# Nanobody design review: a HicA family toxin

The target is a bacterial HicA family toxin from a type II toxin-antitoxin system.

Target sequence: MASRKRKDVETALQRKGFVQTDGDHHYYAYHELGSNKKTAIFTKTSHSGSDLDDFLLARMAKQCRLNKRDFMSLIDCPLDQESYERKVLPPKSSP

Starting nanobody, numbered sequentially along the chain: EVQLVESGGGLVQAGGSLRLSCVASGIIDYSYAMAWYRQPPGNERDWVATIIEEDTMYADSVKGRFTVSRDNAKNTLYLQMNSLEPEDTATYYCWDDSARIWGQGTLVTVSS

A model of the two together, with the target as the first chain:
């Protein structure tokens, strides 16, 4: 509900399978568990501030394909990478 | 209910270009991502490109050759494909994350 430190959010994302996409600290792309293939999912941290407010966290949640509550669970630990991946990636075999 | 319909596929020689379209029927929340995927014959569906608002991201194999764009007024997602190679042969699918649906696909065949 409250803000989070930008660096803490970035660290949490990297622990959950997000990888900085180039030398730019701005973008983080989700890589599949196991295969480590880059996926359709990416997020960016906002600009220079040290804190991400409630609005910025909500925008990042949409980018990660989550509602705000589930995004905070991803960042704060209870939602693990495997469960995240099952929740958000499109099915590979349909229709 | 939202539906996605891809078009623009066909047979093209290597080095050629095609532009795919994906028209949405229904309400699309453009603050969520839309994406292109492709399924080569006999293989799983692979991610190609994503657009969310003004930001885009590409699979490494297509970066620099393909451009994803969107015309929100027309409810249409585009994929401009340049410098096509035989390895680009696949059925191309549109994906909308807000509705979590696939289109029906459009076949692209790149001949050598």
């Amino acid at each position: 509900m409250a803000s989070r430190k930008r660096k803490d959010v970035e660290t949490a994302l990297q622990r959950k399978g997000f990888v900085q996409t180039d030398g730019d600290h701005h973008y983080y792309a989700y890589h599949e568990l196991g295969s480590n293939k880059k996926t359709a999912i990416f997020t960016k941290t906002s600009h220079s501030g040290s804190d991400l407010d409630d609005f910025l966290l909500a925008r990042m949640a949409k980018q990660c394909r989550l509602n705000k509550r589930d995004f905070m669970s991803l960042i704060d630990c209870p939602l693990d990478q495997e469960s995240y991946e099952r929740k958000v990636l499109p099915p590979k075999s349909s229709p | 209910e939202v539906q996605l319909v891809e078009s623009g596929g066909g047979l093209v020689q290597a080095g050629g270009s095609l532009r795919l379209s994906c028209v949405a029927s229904g309400i699309i929340d453009y603050s969520y991502a839309m994406a292109w995927y492709r399924q080569p014959p006999g293989n799983e569906r692979d991610w190609v490109a994503t657009i969310i608002e003004e930001d885009t991201m590409y699979a490494d194999s297509v970066k620099g050759r393909f451009t994803v764009s969107r015309d929100n007024a027309k409810n249409t997602l585009y994929l401009q494909m340049n410098s096509l190679e035989p390895e680009d042969t696949a059925t191309y699918y549109c994906w909308d994350d807000s509705a979590r649906i696939w289109g029906q696909g459009t076949l692209v065949t790149v001949s050598s």

Every structure and every verdict on binding here comes from computation, with no experimental measurement behind it.

## CDR2 and the surrounding loops

The first step makes the swaps Met34His, Glu53Asp, Glu54Asp and Ser98Asp in the starting nanobody, and the modelled interface is essentially unchanged. Of these positions, only Glu54 in CDR2 reaches the target, grazing its Lys44, and the shorter Asp loses even that. The others make no lasting contact before or after. The starting design remains the parent, the best design so far, on which each step builds.

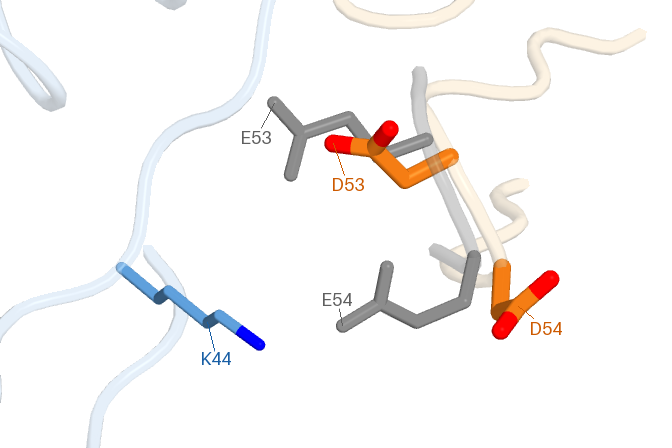
Glu53Asp and Glu54Asp near target Lys44, with old side chains in gray, new ones in orange and target residues in blue. Here and below, any dashes link polar atoms that lie close in one sampled model; the text goes by what most predictions agree on, which may be fewer bonds.

Pairing Met34His with Asp55Asn also leaves the modelled interface level, and neither is kept. Asp55 in CDR2 hydrogen-bonds to the target's Tyr27, lies against Phe42 and forms a salt bridge with Lys44. Neutral Asn gives up the bridge but keeps the hydrogen bond and touches both aromatic rings, which may compensate. His34 again stays clear of the target.

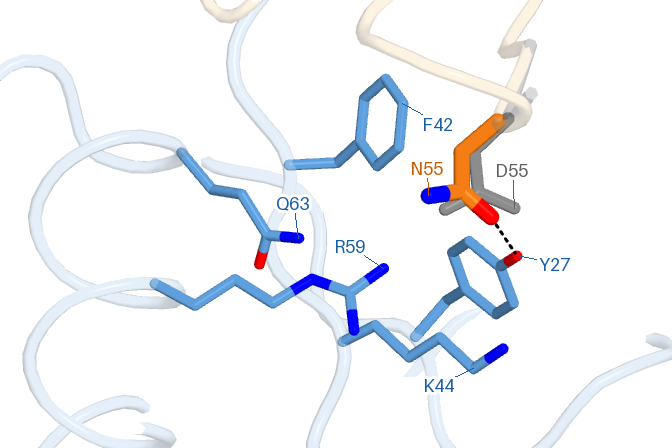
Asp55Asn with target Tyr27, Phe42 and Lys44.

With Asp55Glu and, in CDR3, Asp97Glu, the modelled interface holds steady and the parent stays. Glu55 still reaches the target's Tyr27, Phe42 and Lys44, and Glu97 preserves the salt bridge to its Arg65. Long, flexible basic side chains can plausibly adjust to an acid one carbon longer.

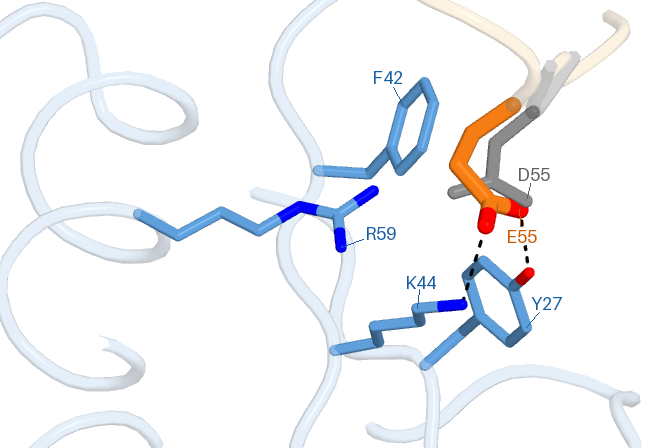
Asp55Glu beside target Tyr27, Phe42 and Lys44.

## Position 52 and the helix around target Lys62

Ser31Asn, Tyr32Lys, Ile52Phe and Asp97Glu together make no appreciable difference to the modelled interface and are dropped. In CDR1, Ser31 and Tyr32 both touch the target's Lys62. Asn31 holds a hydrogen bond to it through its backbone, while Lys32 loses contact. Ile52 in CDR2 spans the target's strand residue Phe42 and helix residue Gln63, whereas Phe52 leans wholly toward the helix, at Lys62 and Gln63. Glu97 again pairs with Arg65.

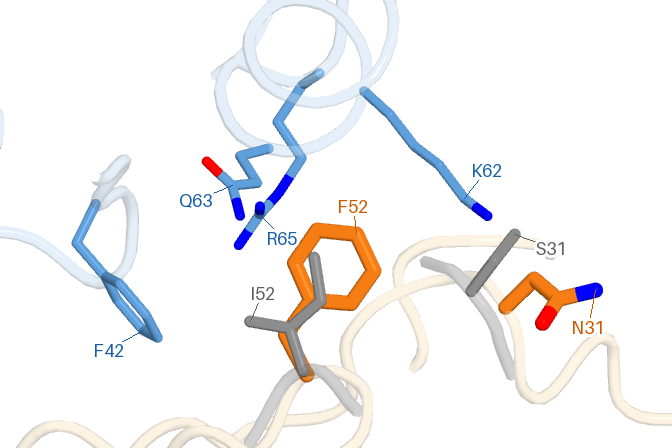
Ile52Phe and Ser31Asn among target Phe42, Lys62, Gln63 and Arg65.

Next come Ile52Val and Trp95Tyr, and the modelled interface rates about the same, so the parent stands. The smaller Val keeps the target's Phe42 but falls short of Gln63. In CDR3, Tyr95 rests against the target's Pro90 as Trp did, suggesting that either ring can serve.

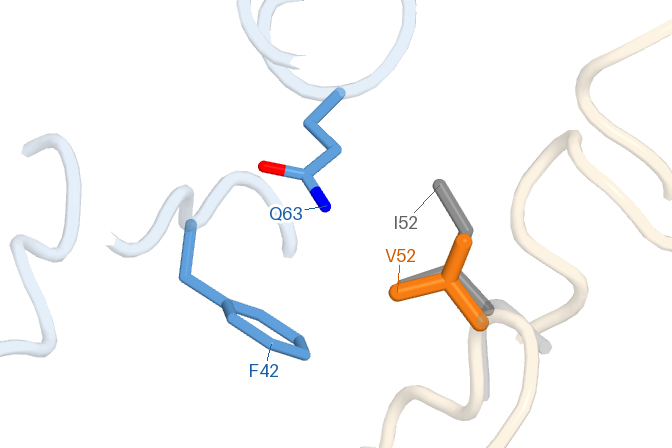
Ile52Val with target Phe42 and Gln63.

The modelled interface is no better or worse with Ser31Arg and Ile52Leu, which are also set aside. Leu does the opposite of Val, keeping the target's Gln63 and releasing Phe42. Arg31 hydrogen-bonds to Lys62 through its backbone but brings a like charge close to it, at no evident net cost.

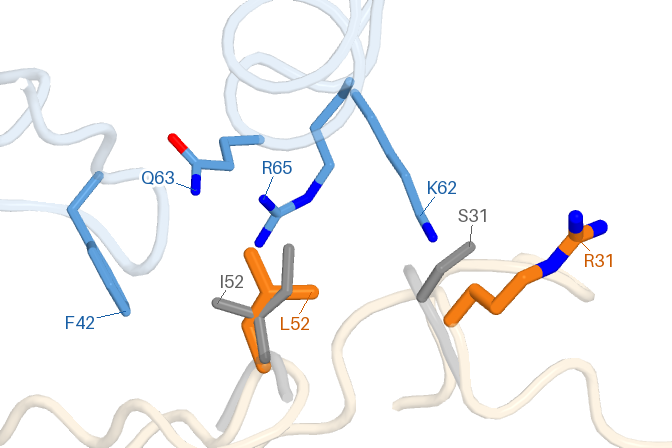
Ile52Leu and Ser31Arg near target Phe42, Lys62 and Gln63.

When Ser31Gly, Tyr32Trp, Ile52Lys and Asp97Ser arrive together, the modelled interface deteriorates sharply, and they are rejected. The nanobody can no longer be placed reliably on the target, so there are no new contacts to read. Lys52 adds positive charge beside a basic surface, and Ser97 cannot form the salt bridge with the target's Arg65. Either could contribute, but no swap is isolated.

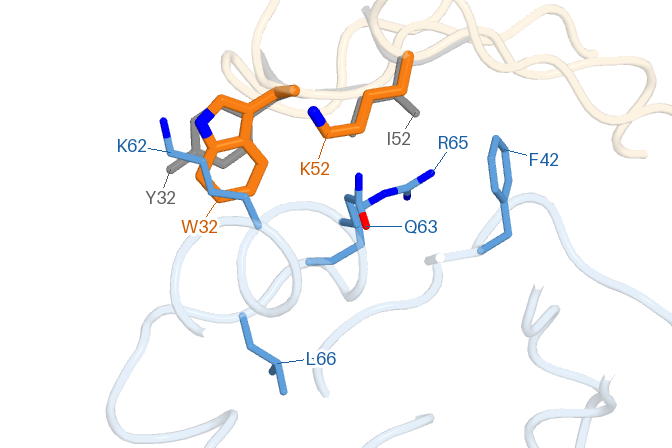
Ile52Lys and Tyr32Trp, shown with target Phe42, Lys62, Gln63 and Arg65.

A step with just Ser31Gly and Tyr32Phe leaves the modelled interface where it was, and the parent is retained. Gly31 loses the hydrogen bond to the target's Lys62, Phe32 maintains the ring contact, and the nanobody's Asp29 gains a salt bridge to that lysine. Gly31 is thus unlikely to explain the previous collapse by itself.

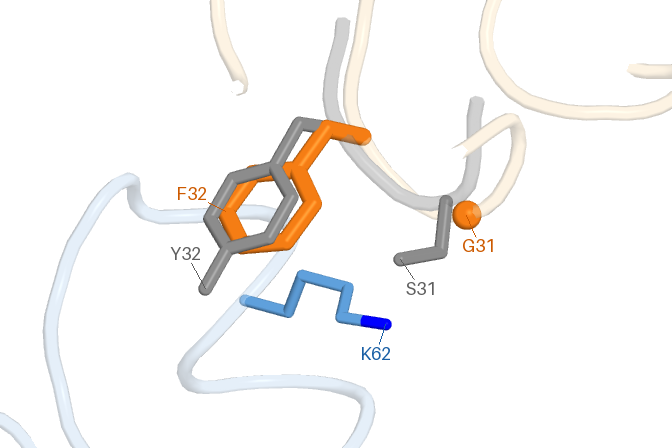
Tyr32Phe and Ser31Gly next to target Lys62.

## The surface around target Ala40 and Phe42

Thr50Leu with Trp95Phe makes the modelled interface deteriorate, and both are discarded. Thr50 in CDR2 hydrogen-bonds to the backbone of the target's Ala40 and touches Phe42. Leu contacts both residues but has no hydroxyl for the bond. Meanwhile, Phe95 loses the Pro90 contact that Trp and Tyr make. Either loss could account for the decline.

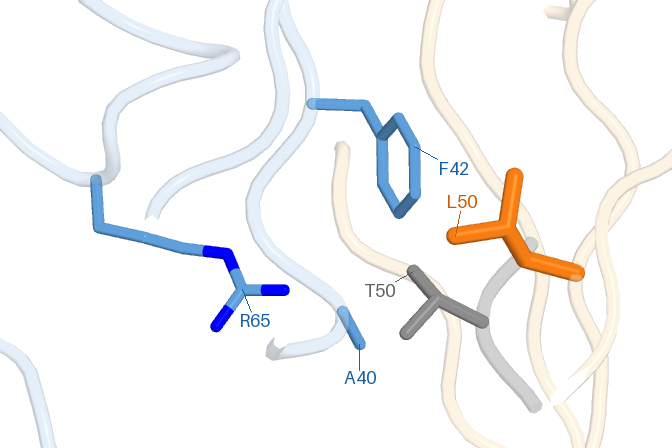
Thr50Leu against target Ala40 and Phe42.

Met34Gln, Glu54Asp, Ser98Asp and Ala99Asn have no real effect on the modelled interface and are not carried forward. None of the new side chains engages the target, and Asp54 again loses the faint touch on its Lys44. Adding negative charge seems to achieve little where it finds no partner.

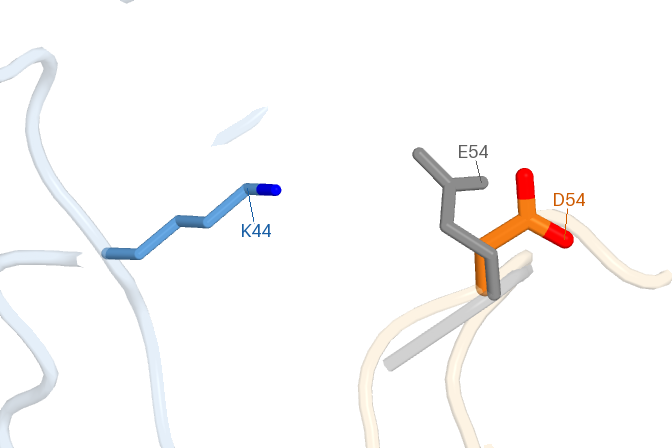
Glu54Asp near target Lys44.

With Tyr32Asn and Met57Asp, the modelled interface improves, and this design becomes the parent. Met57 in CDR2 lies against the target's Thr21 and Phe42. Asp gives up Thr21, keeps Phe42 and adds a salt bridge to Lys38. Asn32 only skims Lys62, and the nanobody's Asp55 loses its hydrogen bond to Tyr27. The new charge pair is a plausible source of the gain, though the swaps are not tested separately.

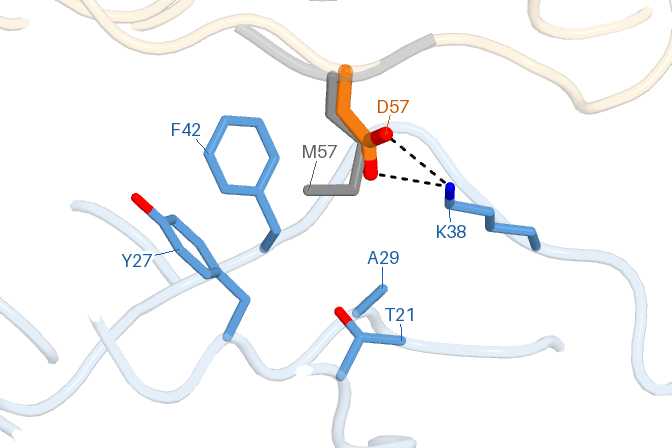
Met57Asp with target Thr21, Lys38 and Phe42.

## Target Arg65 and the neighboring charges

Asn32Tyr, Ala33Glu, Ile52Tyr and Asp97Tyr cause the modelled interface to deteriorate severely, so the parent is kept. No trustworthy arrangement of the complex emerges. In the parent, the target's Arg65 is brushed by Ala33 of CDR1 and paired with Asp97. Enlarging both may crowd it while removing the existing salt bridge, although the other swaps could share the blame.

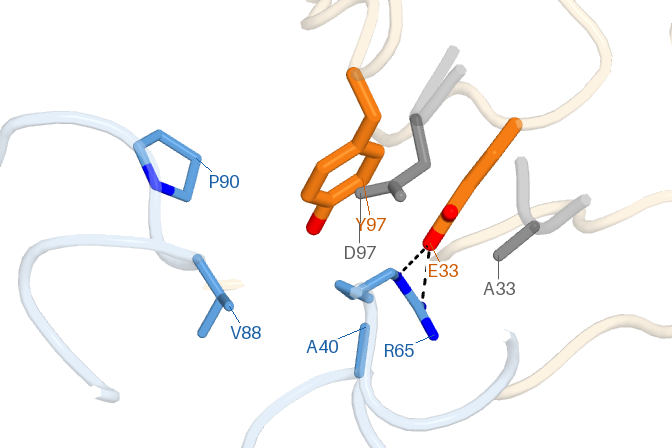
Asp97Tyr and Ala33Glu, shown with target Ala40, Arg65, Val88 and Pro90.

After Asp29Ser, Asp55Gly, Asp57Gly and Arg100His, the modelled interface is about even with the parent's, and the swaps are left behind. The aspartates' salt bridges to the target's Lys62, Lys44 and Lys38 disappear, as do Arg100's hydrogen bonds to the backbone of Val88 and Leu89. Elsewhere, the nanobody's Glu54 pairs with Arg59, its Ala33 settles against Arg65, and its Arg45 forms a backbone hydrogen bond with Lys92. These gains may offset the losses, and even the bridge from Asp57 appears replaceable.

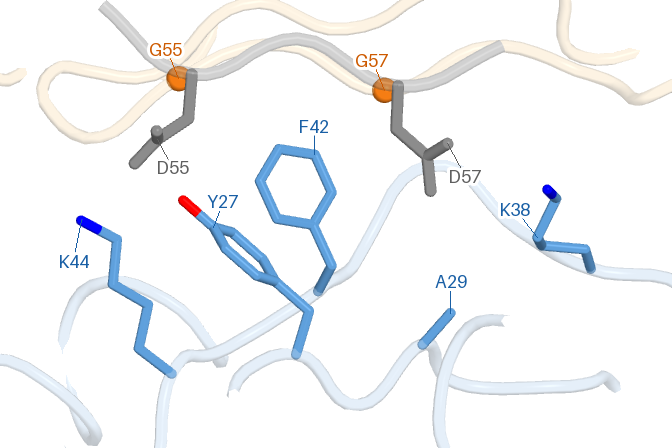
Asp55Gly and Asp57Gly with target Tyr27, Lys38, Phe42 and Lys44.

The modelled interface deteriorates steeply under Asn32His and Asp97Tyr, and neither survives. His32 grazes the target's Lys62 just as Asn does. Tyr97 lies against Arg65 and Pro90 but cannot form a salt bridge. The lost charge pair is the likelier cause, since Glu is tolerated here and every step that removes this acid fares much worse.

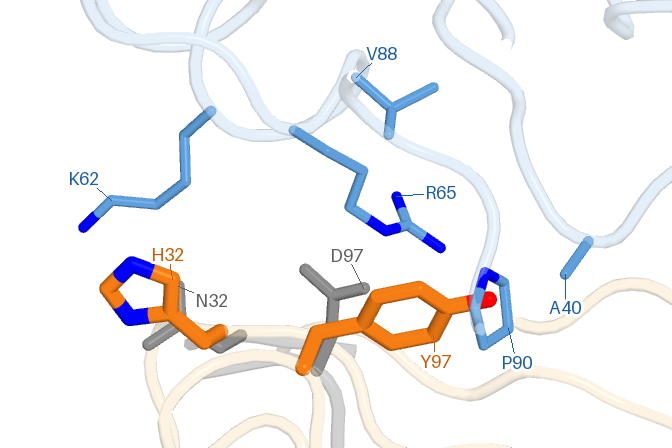
Asp97Tyr and Asn32His among target Lys62, Arg65 and Pro90.

Ala33Pro alone improves the modelled interface and joins the parent. Where Ala only brushes the target's Arg65, the proline ring sits firmly against it. The framework residues Glu44 and Arg45 also gain contact with the target's Lys92. Proline offers a compact nonpolar surface and restricts the backbone, so a closer fit and a steadier CDR1 may both contribute.

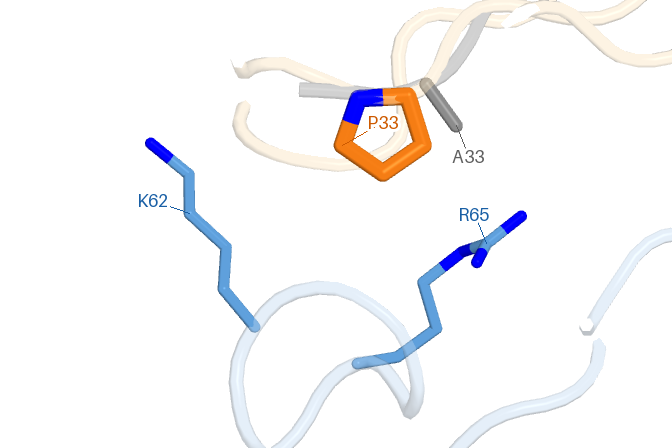
Ala33Pro beside target Lys62 and Arg65.

## CDR2 between target Phe42 and Arg59

Glu53Asp and Thr56Val leave the modelled interface much as it is, and the parent stays. By now Glu53 forms a salt bridge with the target's Arg59, which the shorter Asp fails to hold. Val56, like Thr, only skirts Phe42. The nanobody's Asp55 regains its hydrogen bond to Tyr27, perhaps balancing the loss.

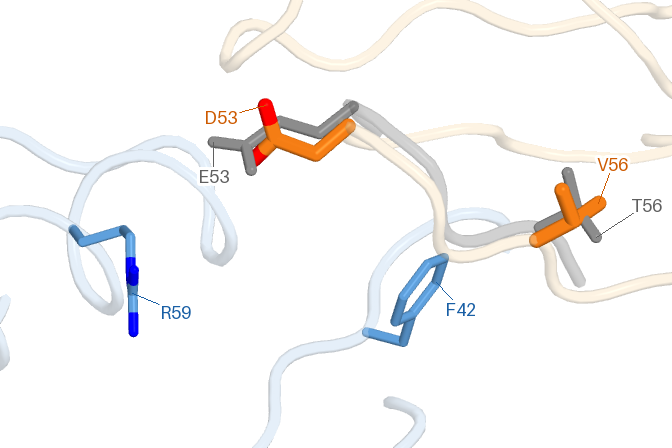
Glu53Asp and Thr56Val with target Phe42 and Arg59.

With Ile52Trp as the only swap, the modelled interface deteriorates markedly, and the swap is rejected. The indole touches the target's Arg59 and Gln63 on the helix and abandons Phe42. The nanobody also loses Ser31's side-on contact with Lys62 and Gln39's hydrogen bond to Ser94. In this setting, the large ring seems to fit poorly and disturb its surroundings.

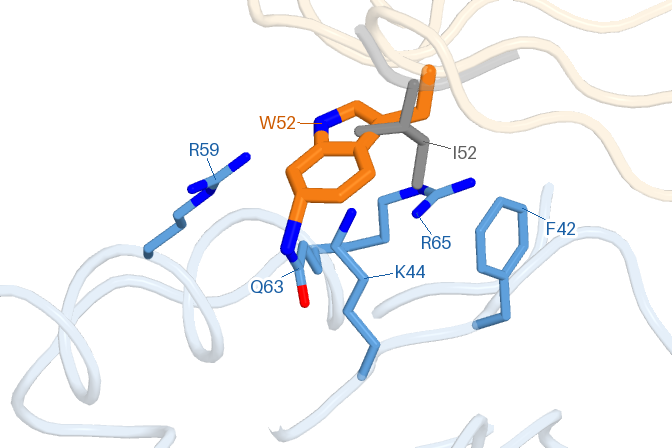
Ile52Trp among target Phe42, Arg59 and Gln63.

Combining Ile52Trp, Glu53Asp, Thr56Val and Ser98Asp, the modelled interface improves, and all are adopted. Trp52 now lies along the target's Phe42, Thr43 and Lys44, hydrogen-bonds to the Phe42 backbone and still touches Gln63. Asp53 holds the salt bridge to Arg59, Val56 remains marginal, and Asp98 makes no lasting contact. The nanobody's Pro33 also reaches Lys62, and its Asp55 bonds to Tyr27.

Trp52 alone is harmful and Asp53 with Val56 is neutral, so the gain appears to depend on the combination. A shorter neighbor at position 53 may let the indole settle along the strand, but the contributions of Val56 and Asp98 cannot be separated out.

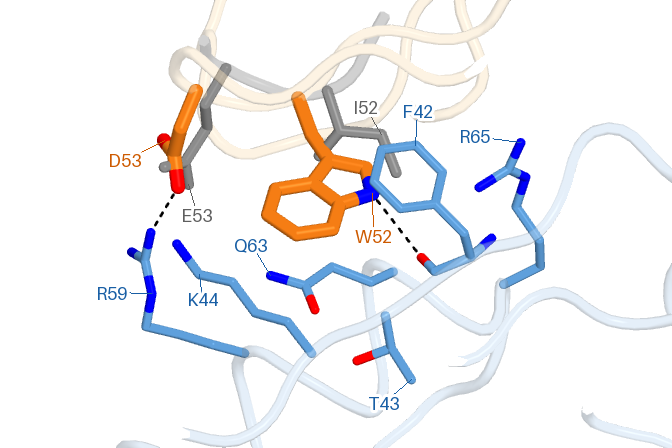
Ile52Trp and Glu53Asp with target Phe42, Thr43, Lys44, Arg59 and Gln63.

## The resulting interface

This last design is the best overall, carrying Tyr32Asn, Ala33Pro, Ile52Trp, Glu53Asp, Thr56Val, Met57Asp and Ser98Asp. Its modelled interface is far better than the starting one and is predicted with confidence.

Final nanobody: EVQLVESGGGLVQAGGSLRLSCVASGIIDYSNPMAWYRQPPGNERDWVATIWDEDVDYADSVKGRFTVSRDNAKNTLYLQMNSLEPEDTATYYCWDDDARIWGQGTLVTVSS

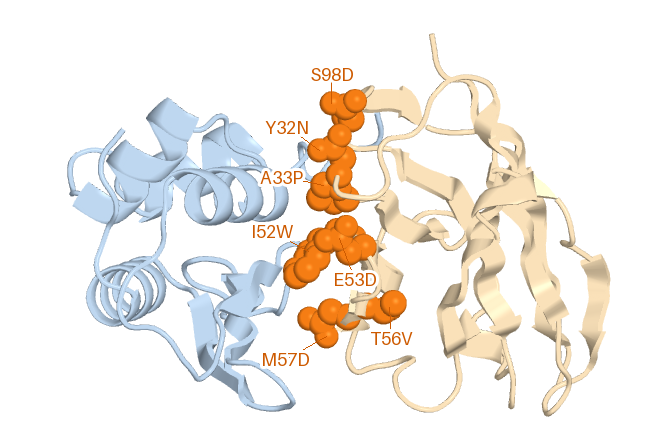
The whole final complex, with the target in pale blue, the nanobody in pale orange and the side chains that differ from the start as orange spheres.

## What the target wants

The predictions favor close packing around the target's Phe42, surrounded by acids that meet its basic residues. The best-supported acid is at nanobody position 97, where Asp or Glu pairs with Arg65. Asp29, Asp53, Asp55 and Asp57 meet the target's Lys62, Arg59, Lys44 and Lys38, respectively, and these pairs look more negotiable.

At the center, the models favor Trp52 along the target's strand, though only in company with Asp53, Val56 and Asp98. Without them, Ile or another moderately sized hydrophobic residue is safer. Proline at position 33 suits Arg65 and is the only gain traced to a single swap. Thr50 and Tyr58 supply hydrogen bonds to the target's Ala40 and Lys38, while the framework's Trp47 covers Lys38 through Ala40, and Arg45 and Trp102 meet Pro95. Of these supporting positions, only 50 has been varied.

The predictions argue against removing the acid at 97, introducing Trp52 on its own, or combining Leu50 with Phe95. Conservative changes at positions that do not reach the target offer little by themselves, and a bulky side chain is best judged together with its neighbors.